The starting design was an 84-residue helical minibinder directed against a putative nucleic acid-binding protein from Halobacteria that contains a PIN domain.

Target sequence: MQRALVDSNVLLGSRIEEDQHFPAGREIVRGIDTGDLPRVIVLEPVLKETLDLVLRKFSHHRATETLDALQHSRGFGIEIPTDTDFSDARRLFRQHEGLSLADATLVSYALRTNNEYLYSFDDDFDEPDGVTRLNAAVDPFVS

Starting design: PEEELRRLRERLEEEPPEMRDFVLKVVEEFEREAAKHAGDPEELERLAHEAVQKIIKRFGGRVLGALFAIERYVEKVAEELAKQ

Modelled complex:
């Protein structure tokens, strides 16, 4: 099954109407849910970043509702990085000034699992080799 | 809450009819029950959360794009009724 990764700014952009990325984030999330786009992996660091921000900016209710929606989704799967993913992430974090440790964990996971594609509005993901960033509702597996 | 309802309806126009109709039905049920609890912020908050949970249980991640508009509307209704 061909899957892509998703960054927190896509999930947040789909959730927050005032977010500059709301139109694109909404289209990406809708495509994932309709099956027009591939299913996506939500890594735990992405989930943590997303829910912590919703909790801080809005409320516990909105954060739990976001979690519930992701857990009831057929298009989103939550995955946990391995110890190797975290150690490789620290190496990538040292090498790439624009990546947070959480972002570096996405890259290390992507490289280990051969999941080339990542939905994100953060162009810092264009720097590391082996990851192809998607900033629109496009299916990268359609030829 | 009229502005929030207008925005919710606009957002739902871009969703499948099945989702739009179910969301509006749940929201209308919430409005009727919430009106019985004016001045009771704890119960109004519980009713608003219950409404959102019904929608999430039915549609899961399919509702994420509309979820903010749903939450904003039911929370605004609850807030206004709590002031009574």
């Amino acid at each position: 099954m061909q899957r892509a990764l998703v960054d927190s700014n896509v999930l947040l952009g789909s959730r927050i109407e005032e977010d500059q990325h709301f139109p694109a984030g909404r289209e990406i999330v809708r495509g994932i849910d309709t099956g027009d786009l591939p299913r996506v992996i939500v890594l735990e660091p992405v989930l943590k970043e997303t829910l912590d921000l919703v909790l801080r900016k809005f409320s516990h209710h909105r954060a739990t509702e976001t979690l519930d929606a992701l857990q009831h989704s057929r298009g989103f799967g939550i995955e946990i990085p391995t110890d190797t993913d975290f150690s490789d992430a620290r190496r990538l974090f040292r090498q790439h000034e624009g990546l947070s440790l959480a972002d570096a964990t996405l890259v290390s996971y992507a490289l280990r699992t051969n999941n080339e594609y990542l939905y994100s509005f953060d162009d810092d993901f264009d720097e590391p080799d082996g990851v192809t960033r998607l900033n629109a509702a496009v299916d990268p597996f359609v030829s | 809450p009229e502005e929030e309802l207008r925005r919710l309806r606009e957002r739902l126009e871009e969703e499948p009819p099945e989702m739009r109709d179910f969301v509006l039905k749940v929201v209308e049920e919430f409005e009727r029950e919430a009106a019985k609890h004016a001045g009771d912020p704890e119960e109004l908050e519980r009713l608003a959360h219950e409404a959102v949970q019904k929608i999430i249980k039915r549609f899961g991640g399919r509702v994420l794009g509309a979820l903010f508009a749903i939450e904003r509307y039911v929370e605004k209704v609850a807030e206004e009724l709590a002031k009574q």

The binder's first helix lay against a charged patch of the target formed by E17, R26 and R30. Its third helix ran along the target helix bearing H61, E65, D68 and A69. The loop that followed set the binder's L64 among the target's V29, A69 and F76, and the fourth helix faced the target's R15, E17, E18 and R62.

All structures and binding effects described here were computed, and only experiments could confirm them. Each round made one edit to the parent sequence, the most favorable design up to that point.

## Round 1: E75→D

The edit E75→D, in the binder's fourth helix, came out behind in the prediction. The glutamate had formed a salt bridge with the target's R62 while lying near the target's E65. Aspartate carries the same charge on a shorter arm and may have reached the arginine less easily, but the variant could not be placed reliably on the target. The parent sequence kept E75.

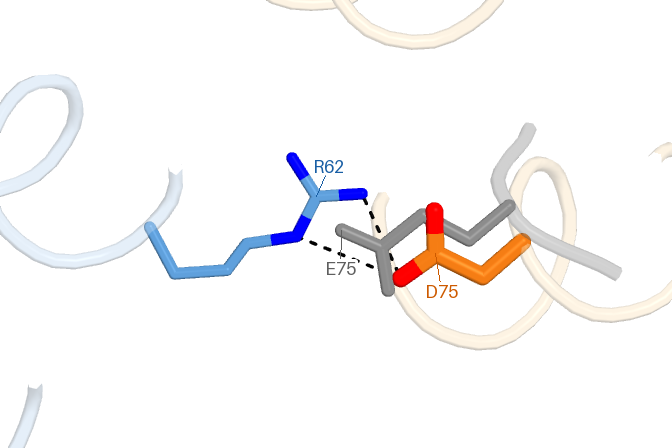
The E75→D edit beside the target's R62, with the old side chain in gray, the new one in orange and the target in blue. These views use one predicted model apiece and draw its polar contacts as dashes; only those that persist from model to model count as bonds in the text.

## Round 2: L67→E

L67→E, in the same helix, was predicted to diminish binding sharply and was dropped. The leucine had rested against the target's R15, and the glutamate variant had no dependable binding arrangement. An acid beside an arginine can look attractive, but arginine also has a hydrocarbon stem, which a nonpolar neighbor may have suited better.

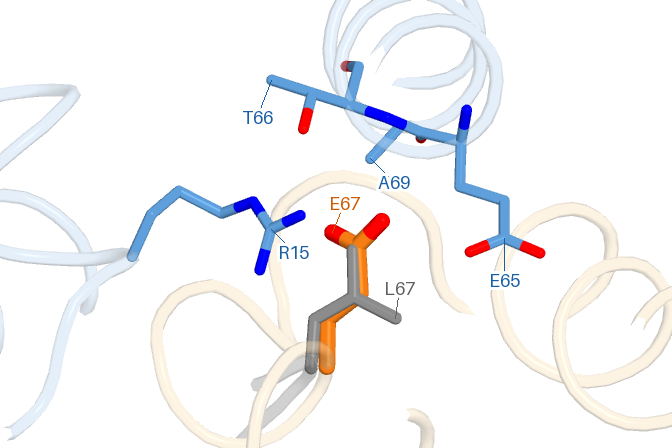
The L67→E variant laid onto the earlier design's pose, with the target's R15, E65, T66 and A69.

## Round 3: F68→D

F68→D, one position further along, brought a large predicted gain. The phenylalanine had lain against the target's R15, E17, F58 and R62, a mostly charged setting for an aromatic ring. Aspartate still touched R15 and formed a salt bridge with the target's R62, which probably outweighed both the lost F58 contact and the nearby negative charge of E17. The binder's R7 also picked up a salt bridge to E17. The edit entered the parent sequence.

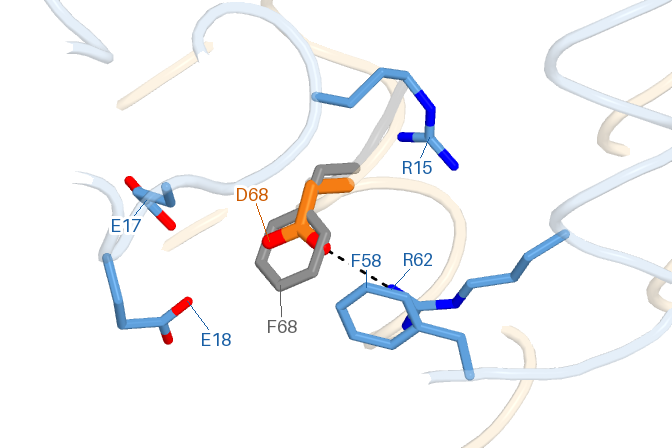
The F68→D edit among the target's R15, E17, E18, F58 and R62.

## Round 4: L64→F

In the loop before the fourth helix, L64→F was predicted to be helpful. Leucine had touched the target's V29, A69 and F76. Phenylalanine gave up F76, kept V29 and A69, and reached R15, T66 and L70 as well. The broader ring seemed to fill this largely nonpolar hollow more completely, and it was carried forward.

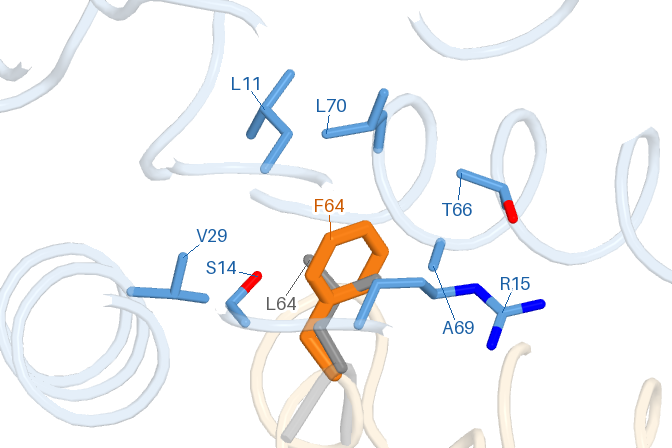
The L64→F edit with the target's L11, S14, R15, V29, T66, A69 and L70.

## Round 5: I56→M

I56→M, in the third helix, scored far below the parent sequence in the prediction. Isoleucine had sat against the target's E65, D68 and A69. Its compact, branched shape may have fitted that helical surface better than a long, flexible methionine, although the variant's placement was too uncertain to tell. I56 stayed.

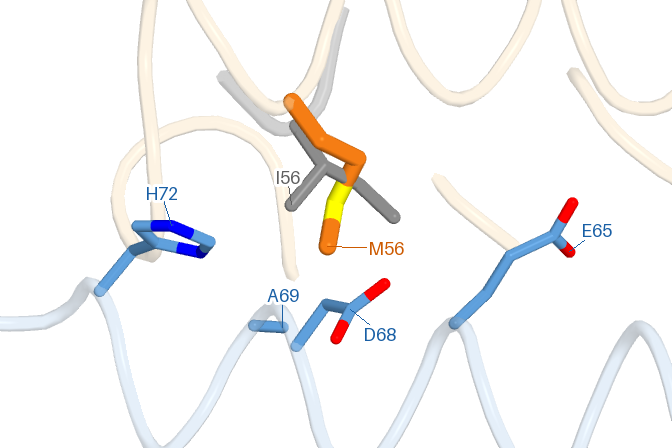
The I56→M edit next to the target's E65, D68, A69 and H72.

## Round 6: G61→T

The loop edit G61→T was predicted to boost binding. Glycine had offered a backbone hydrogen bond to the target's A69. In its place, threonine made hydrogen bonds to the target's D33 and S73 and nestled against A69, L70, S73 and F76. With both a hydroxyl and a methyl group, threonine appeared well matched to a site where polar and nonpolar residues meet. A few contacts faded elsewhere, including that between the binder's F64 and the target's T66. T61 joined D68 and F64 in the parent sequence.

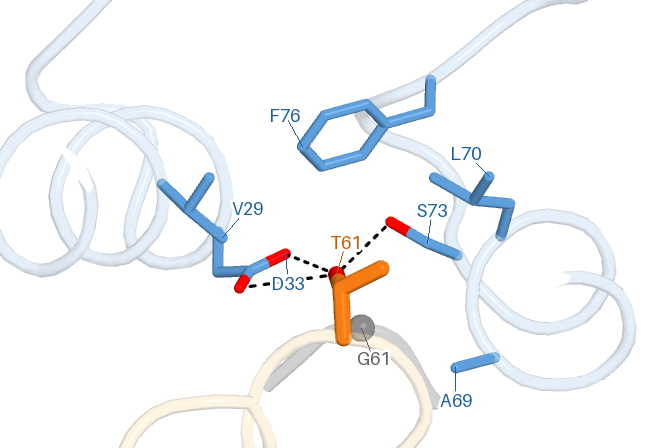
The G61→T edit with the target's V29, D33, A69, L70, S73 and F76.

## Round 7: H49→E

A large predicted loss followed H49→E in the third helix. Histidine had leaned on the target's H61 and E65 and made a hydrogen bond to the latter. Glutamate touched only H61, and the binder's neighboring E45 lost its own hold on that residue. Replacing a hydrogen-bond donor with a negative charge probably made the target's E65 an unwelcome neighbor. The histidine was retained.

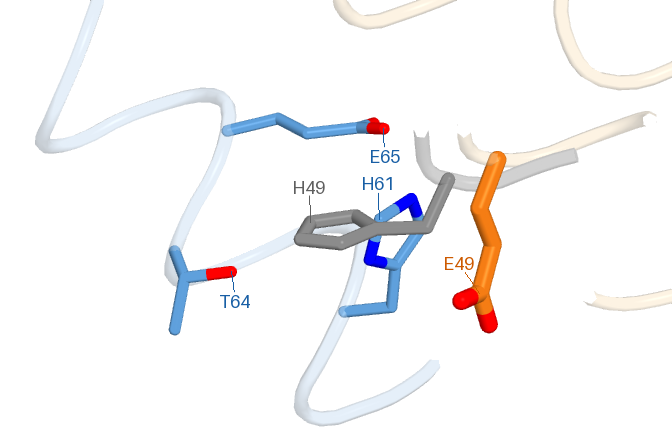
The H49→E edit near the target's H61, T64 and E65.

## Round 8: E75→D

E75→D, tried again on the updated parent sequence, came out far behind in the prediction and was discarded. Aspartate preserved the salt bridge with the target's R62, but in the third helix the binder's E45 lost the target's H61, and H49 lost its hydrogen bond to the target's E65. One reading is that the shorter side chain could keep its partner only by shifting the binder at the expense of other contacts.

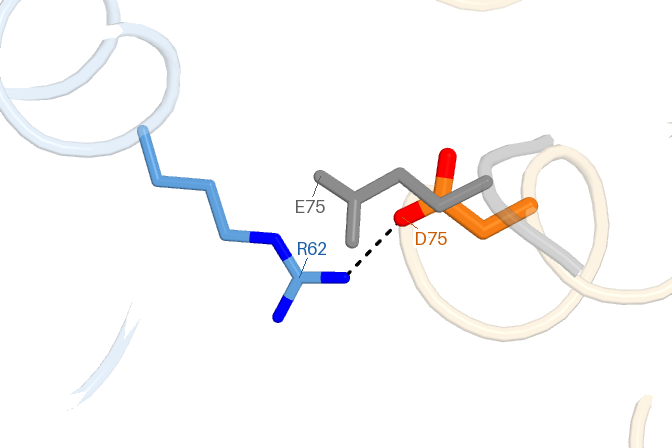
The E75→D edit and the target's R62.

## Round 9: R11→K

R11→K, in the first helix, was predicted to be harmful. Lysine kept arginine's salt bridge with the target's E17 and no longer sat close to the positive R26, so the local contacts did not explain the result. The cost may have arisen further away, where the binder's E15 lost its salt bridge to the target's R30 and F64 slipped from the target's V29 and L70. R11 remained.

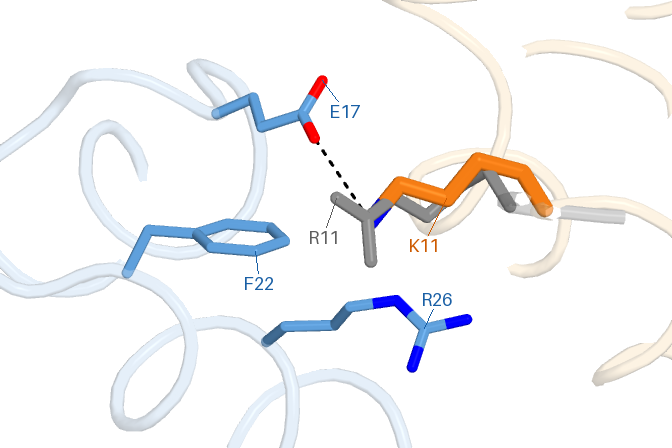
The R11→K edit with the target's E17, F22 and R26.

## Round 10: G65→E

G65→E, in the loop beside F64, was predicted to diminish binding greatly. Glycine had only grazed the target's S14, F22 and R26, whereas glutamate lay against R26 and formed salt bridges with R26 and R30. Meanwhile the binder's E14 lost its bridge to R26, and E15 its bridge to R30. The new pairings thus replaced existing ones, and a side chain here may also have crowded or strained the loop. The edit was set aside.

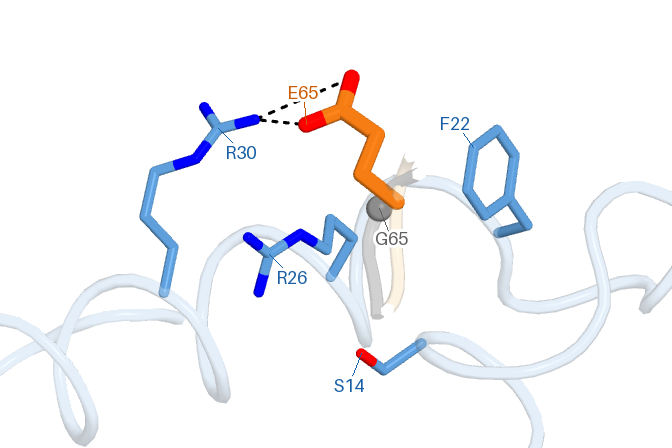
The G65→E edit facing the target's S14, F22, R26 and R30.

## Round 11: F64→W

With F64→W the design fell far behind in the prediction. Tryptophan kept the phenylalanine's contacts with the target's S14, R15, V29, A69 and L70, while adding T66 and a hydrogen bond to S14. These contacts gave no clear reason for the loss, though the larger ring system may have been too bulky to sit comfortably. The parent sequence kept F64.

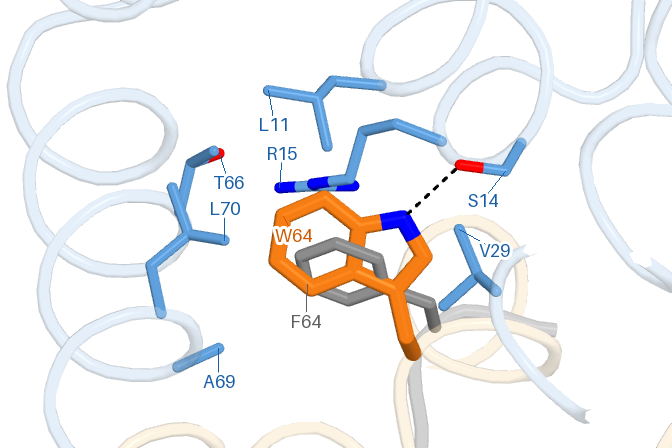
The F64→W edit among the target's L11, S14, R15, V29, T66, A69 and L70.

## Round 12: E75→L

E75→L produced a large predicted loss and was not adopted. Leucine could not replace the glutamate's salt bridge and only brushed the target's R62. The binder's E45, H49 and F64 each lost some contact too. Removing the acid from the vicinity of the target's E65 evidently did not make up for this, suggesting that the pairing with R62 helped to seat the wider interface.

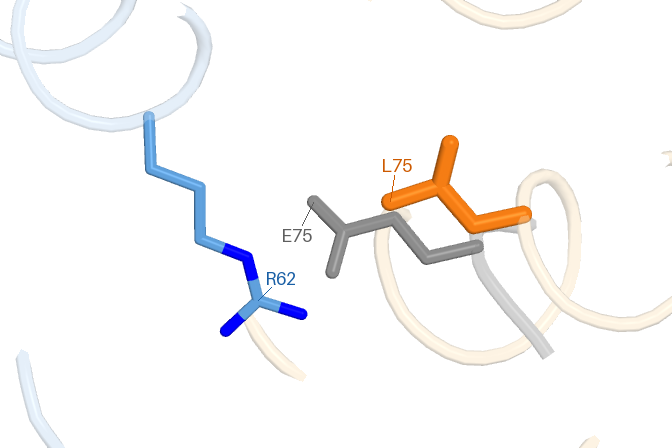
The E75→L edit beside the target's R62.

## Round 13: L67→D

L67→D was predicted to be very harmful, and the leucine stayed. As with glutamate earlier, exchanging the side chain that lay against the target's R15 for an acid left the binder without a trustworthy position. Since acids of both lengths fared badly, the likelier cause was the loss of nonpolar surface or the added charge, rather than reach.

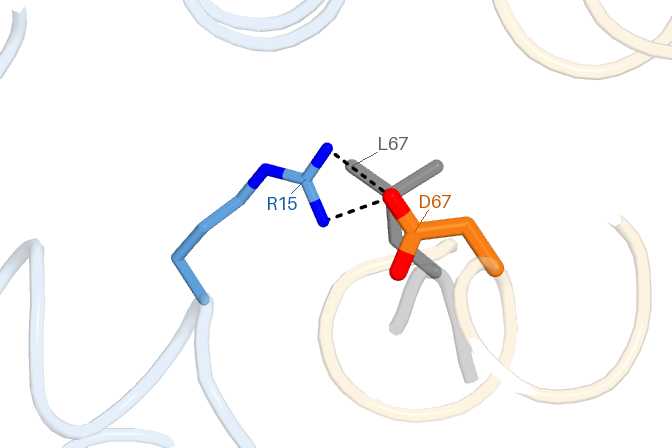
The L67→D edit next to the target's R15.

## Round 14: F64→L

F64→L, which restored the original residue, scored far below the parent sequence in the prediction. Where phenylalanine had spanned the target's S14, R15, V29, A69 and L70, leucine touched A69 alone. Together with the tryptophan result, this pointed to a hollow with a narrow size preference, underfilled by leucine and perhaps overfilled by tryptophan. F64 was kept.

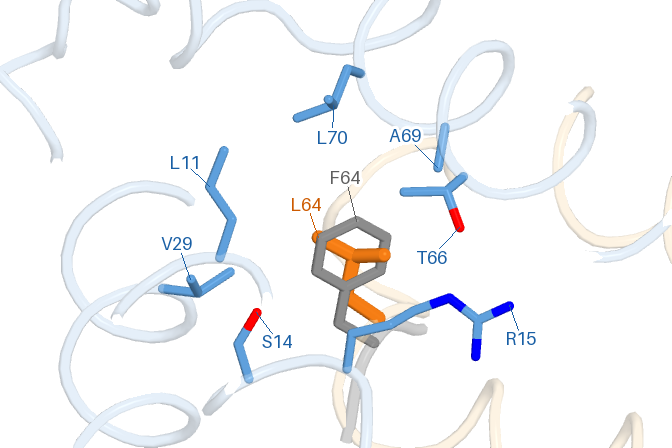
The F64→L edit with the target's L11, S14, R15, V29, T66, A69 and L70.

## Round 15: D68→E

Lengthening the binder's acid through D68→E gave a predicted loss. In the parent sequence, aspartate touched the target's I16 and E17, made a hydrogen bond to the E17 backbone and paired with the target's R62. Glutamate kept its E17 contacts but lost I16 and the salt bridge. It was left near a negative charge without its positive partner, which plausibly explained the result. The aspartate remained.

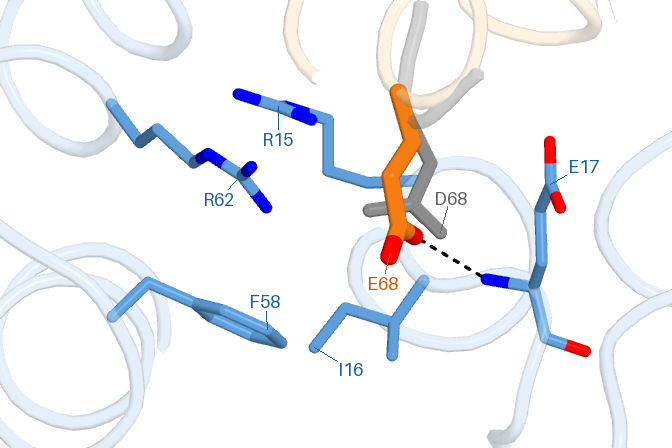
The D68→E edit among the target's R15, I16, E17, F58 and R62.

## Round 16: E75→K

The charge reversal E75→K came out far behind in the prediction. The salt bridge to the target's R62 vanished, and lysine found no lasting partner, not even the target's nearby E65. Contacts made by the binder's E45, H49 and F64 also thinned. The aspartate, leucine and lysine variants together suggested that this position needed both the charge and the length of glutamate, which stayed in place.

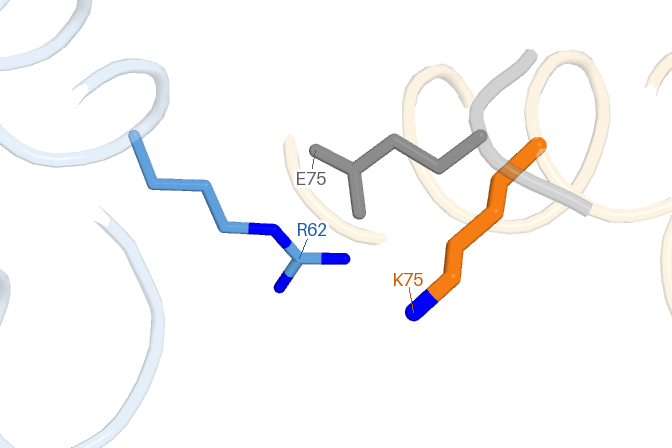
The E75→K edit and the target's R62.

## Round 17: E45→S

E45→S, in the third helix, was predicted to be harmless, leaving the design about level with the parent sequence. Serine kept the hydrogen bond to the target's H61 but lacked glutamate's broader contact with it. A small polar group therefore seemed sufficient here. With no clear gain, the edit was not carried forward.

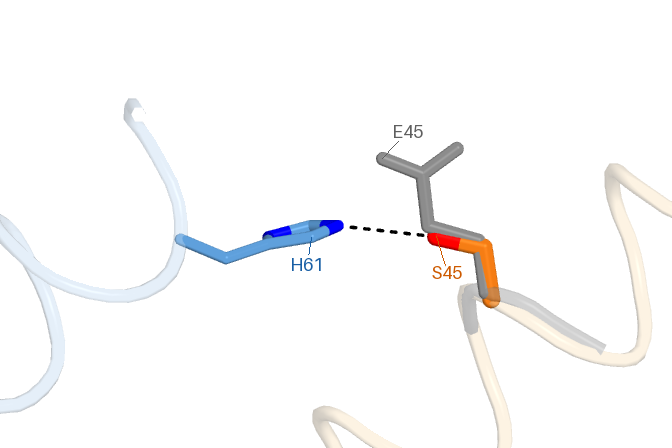
The E45→S edit beside the target's H61.

## Round 18: G65→Q

For G65→Q the prediction was a large loss. Glutamine pressed against the target's R26, which glycine had scarcely reached, while the binder's adjacent F64 lost the target's S14 and V29. Because neutral glutamine and charged glutamate both did poorly, charge alone was an unlikely explanation. The loop probably relied on glycine's small size or backbone freedom, and G65 was retained.

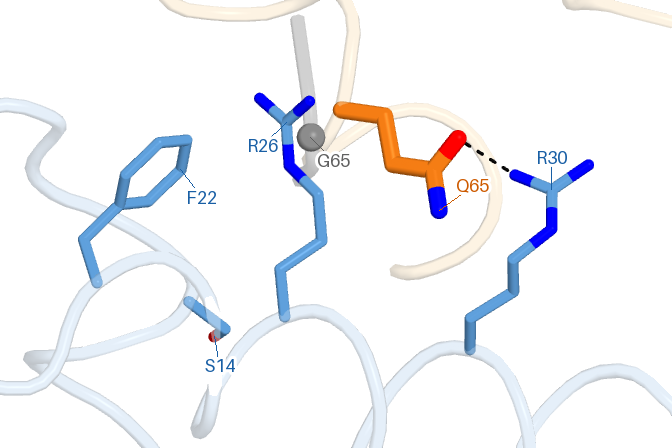
The G65→Q edit near the target's S14, F22, R26 and R30.

## The resulting design

The best design overall was the one reached in round 6, combining F68→D, L64→F and G61→T. It came out far ahead of the starting design in the prediction, and its interface was modelled with confidence.

Final design: PEEELRRLRERLEEEPPEMRDFVLKVVEEFEREAAKHAGDPEELERLAHEAVQKIIKRFGTRVFGALDAIERYVEKVAEELAKQ

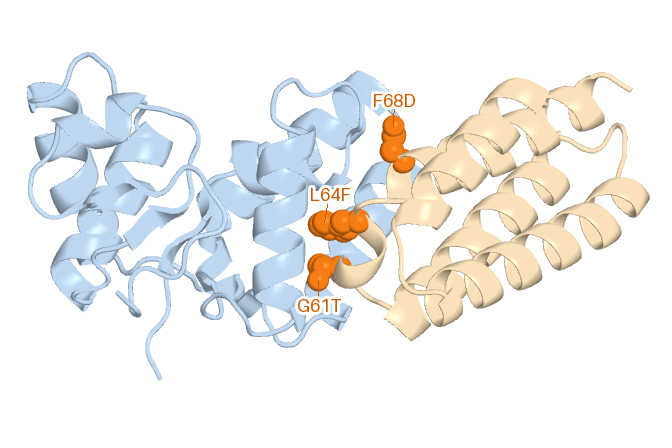
The whole final complex, with the target in pale blue, the binder in pale orange and the side chains that differ from the start as orange spheres.

In the binder's central loop, the predictions favored phenylalanine at 64 to fill the hollow lined by the target's V29, A69 and L70, threonine at 61 to bond with the target's D33 and S73, and glycine at 65. In the fourth helix they favored acids of particular lengths around the target's R62, aspartate at 68 and glutamate at 75, alongside the unedited E71. Between loop and acids, nonpolar L67 was preferred against the target's R15.

On the flanks, the favored binder residues were branched I56 and hydrogen-bonding H49 along the target helix carrying E65, and R11 opposite the target's E17. The binder's E14 and E15 paired with the target's R26 and R30, while position 45 tolerated a smaller polar residue.

The predictions argued against acids at binder positions 49 and 67, long side chains at 65, leucine or tryptophan at 64, and any loss of the negative charge at 75. Even conservative exchanges at 11, 56, 68 and 75 were disfavored, so this target appeared to want side chains matched in length and shape as well as in chemistry.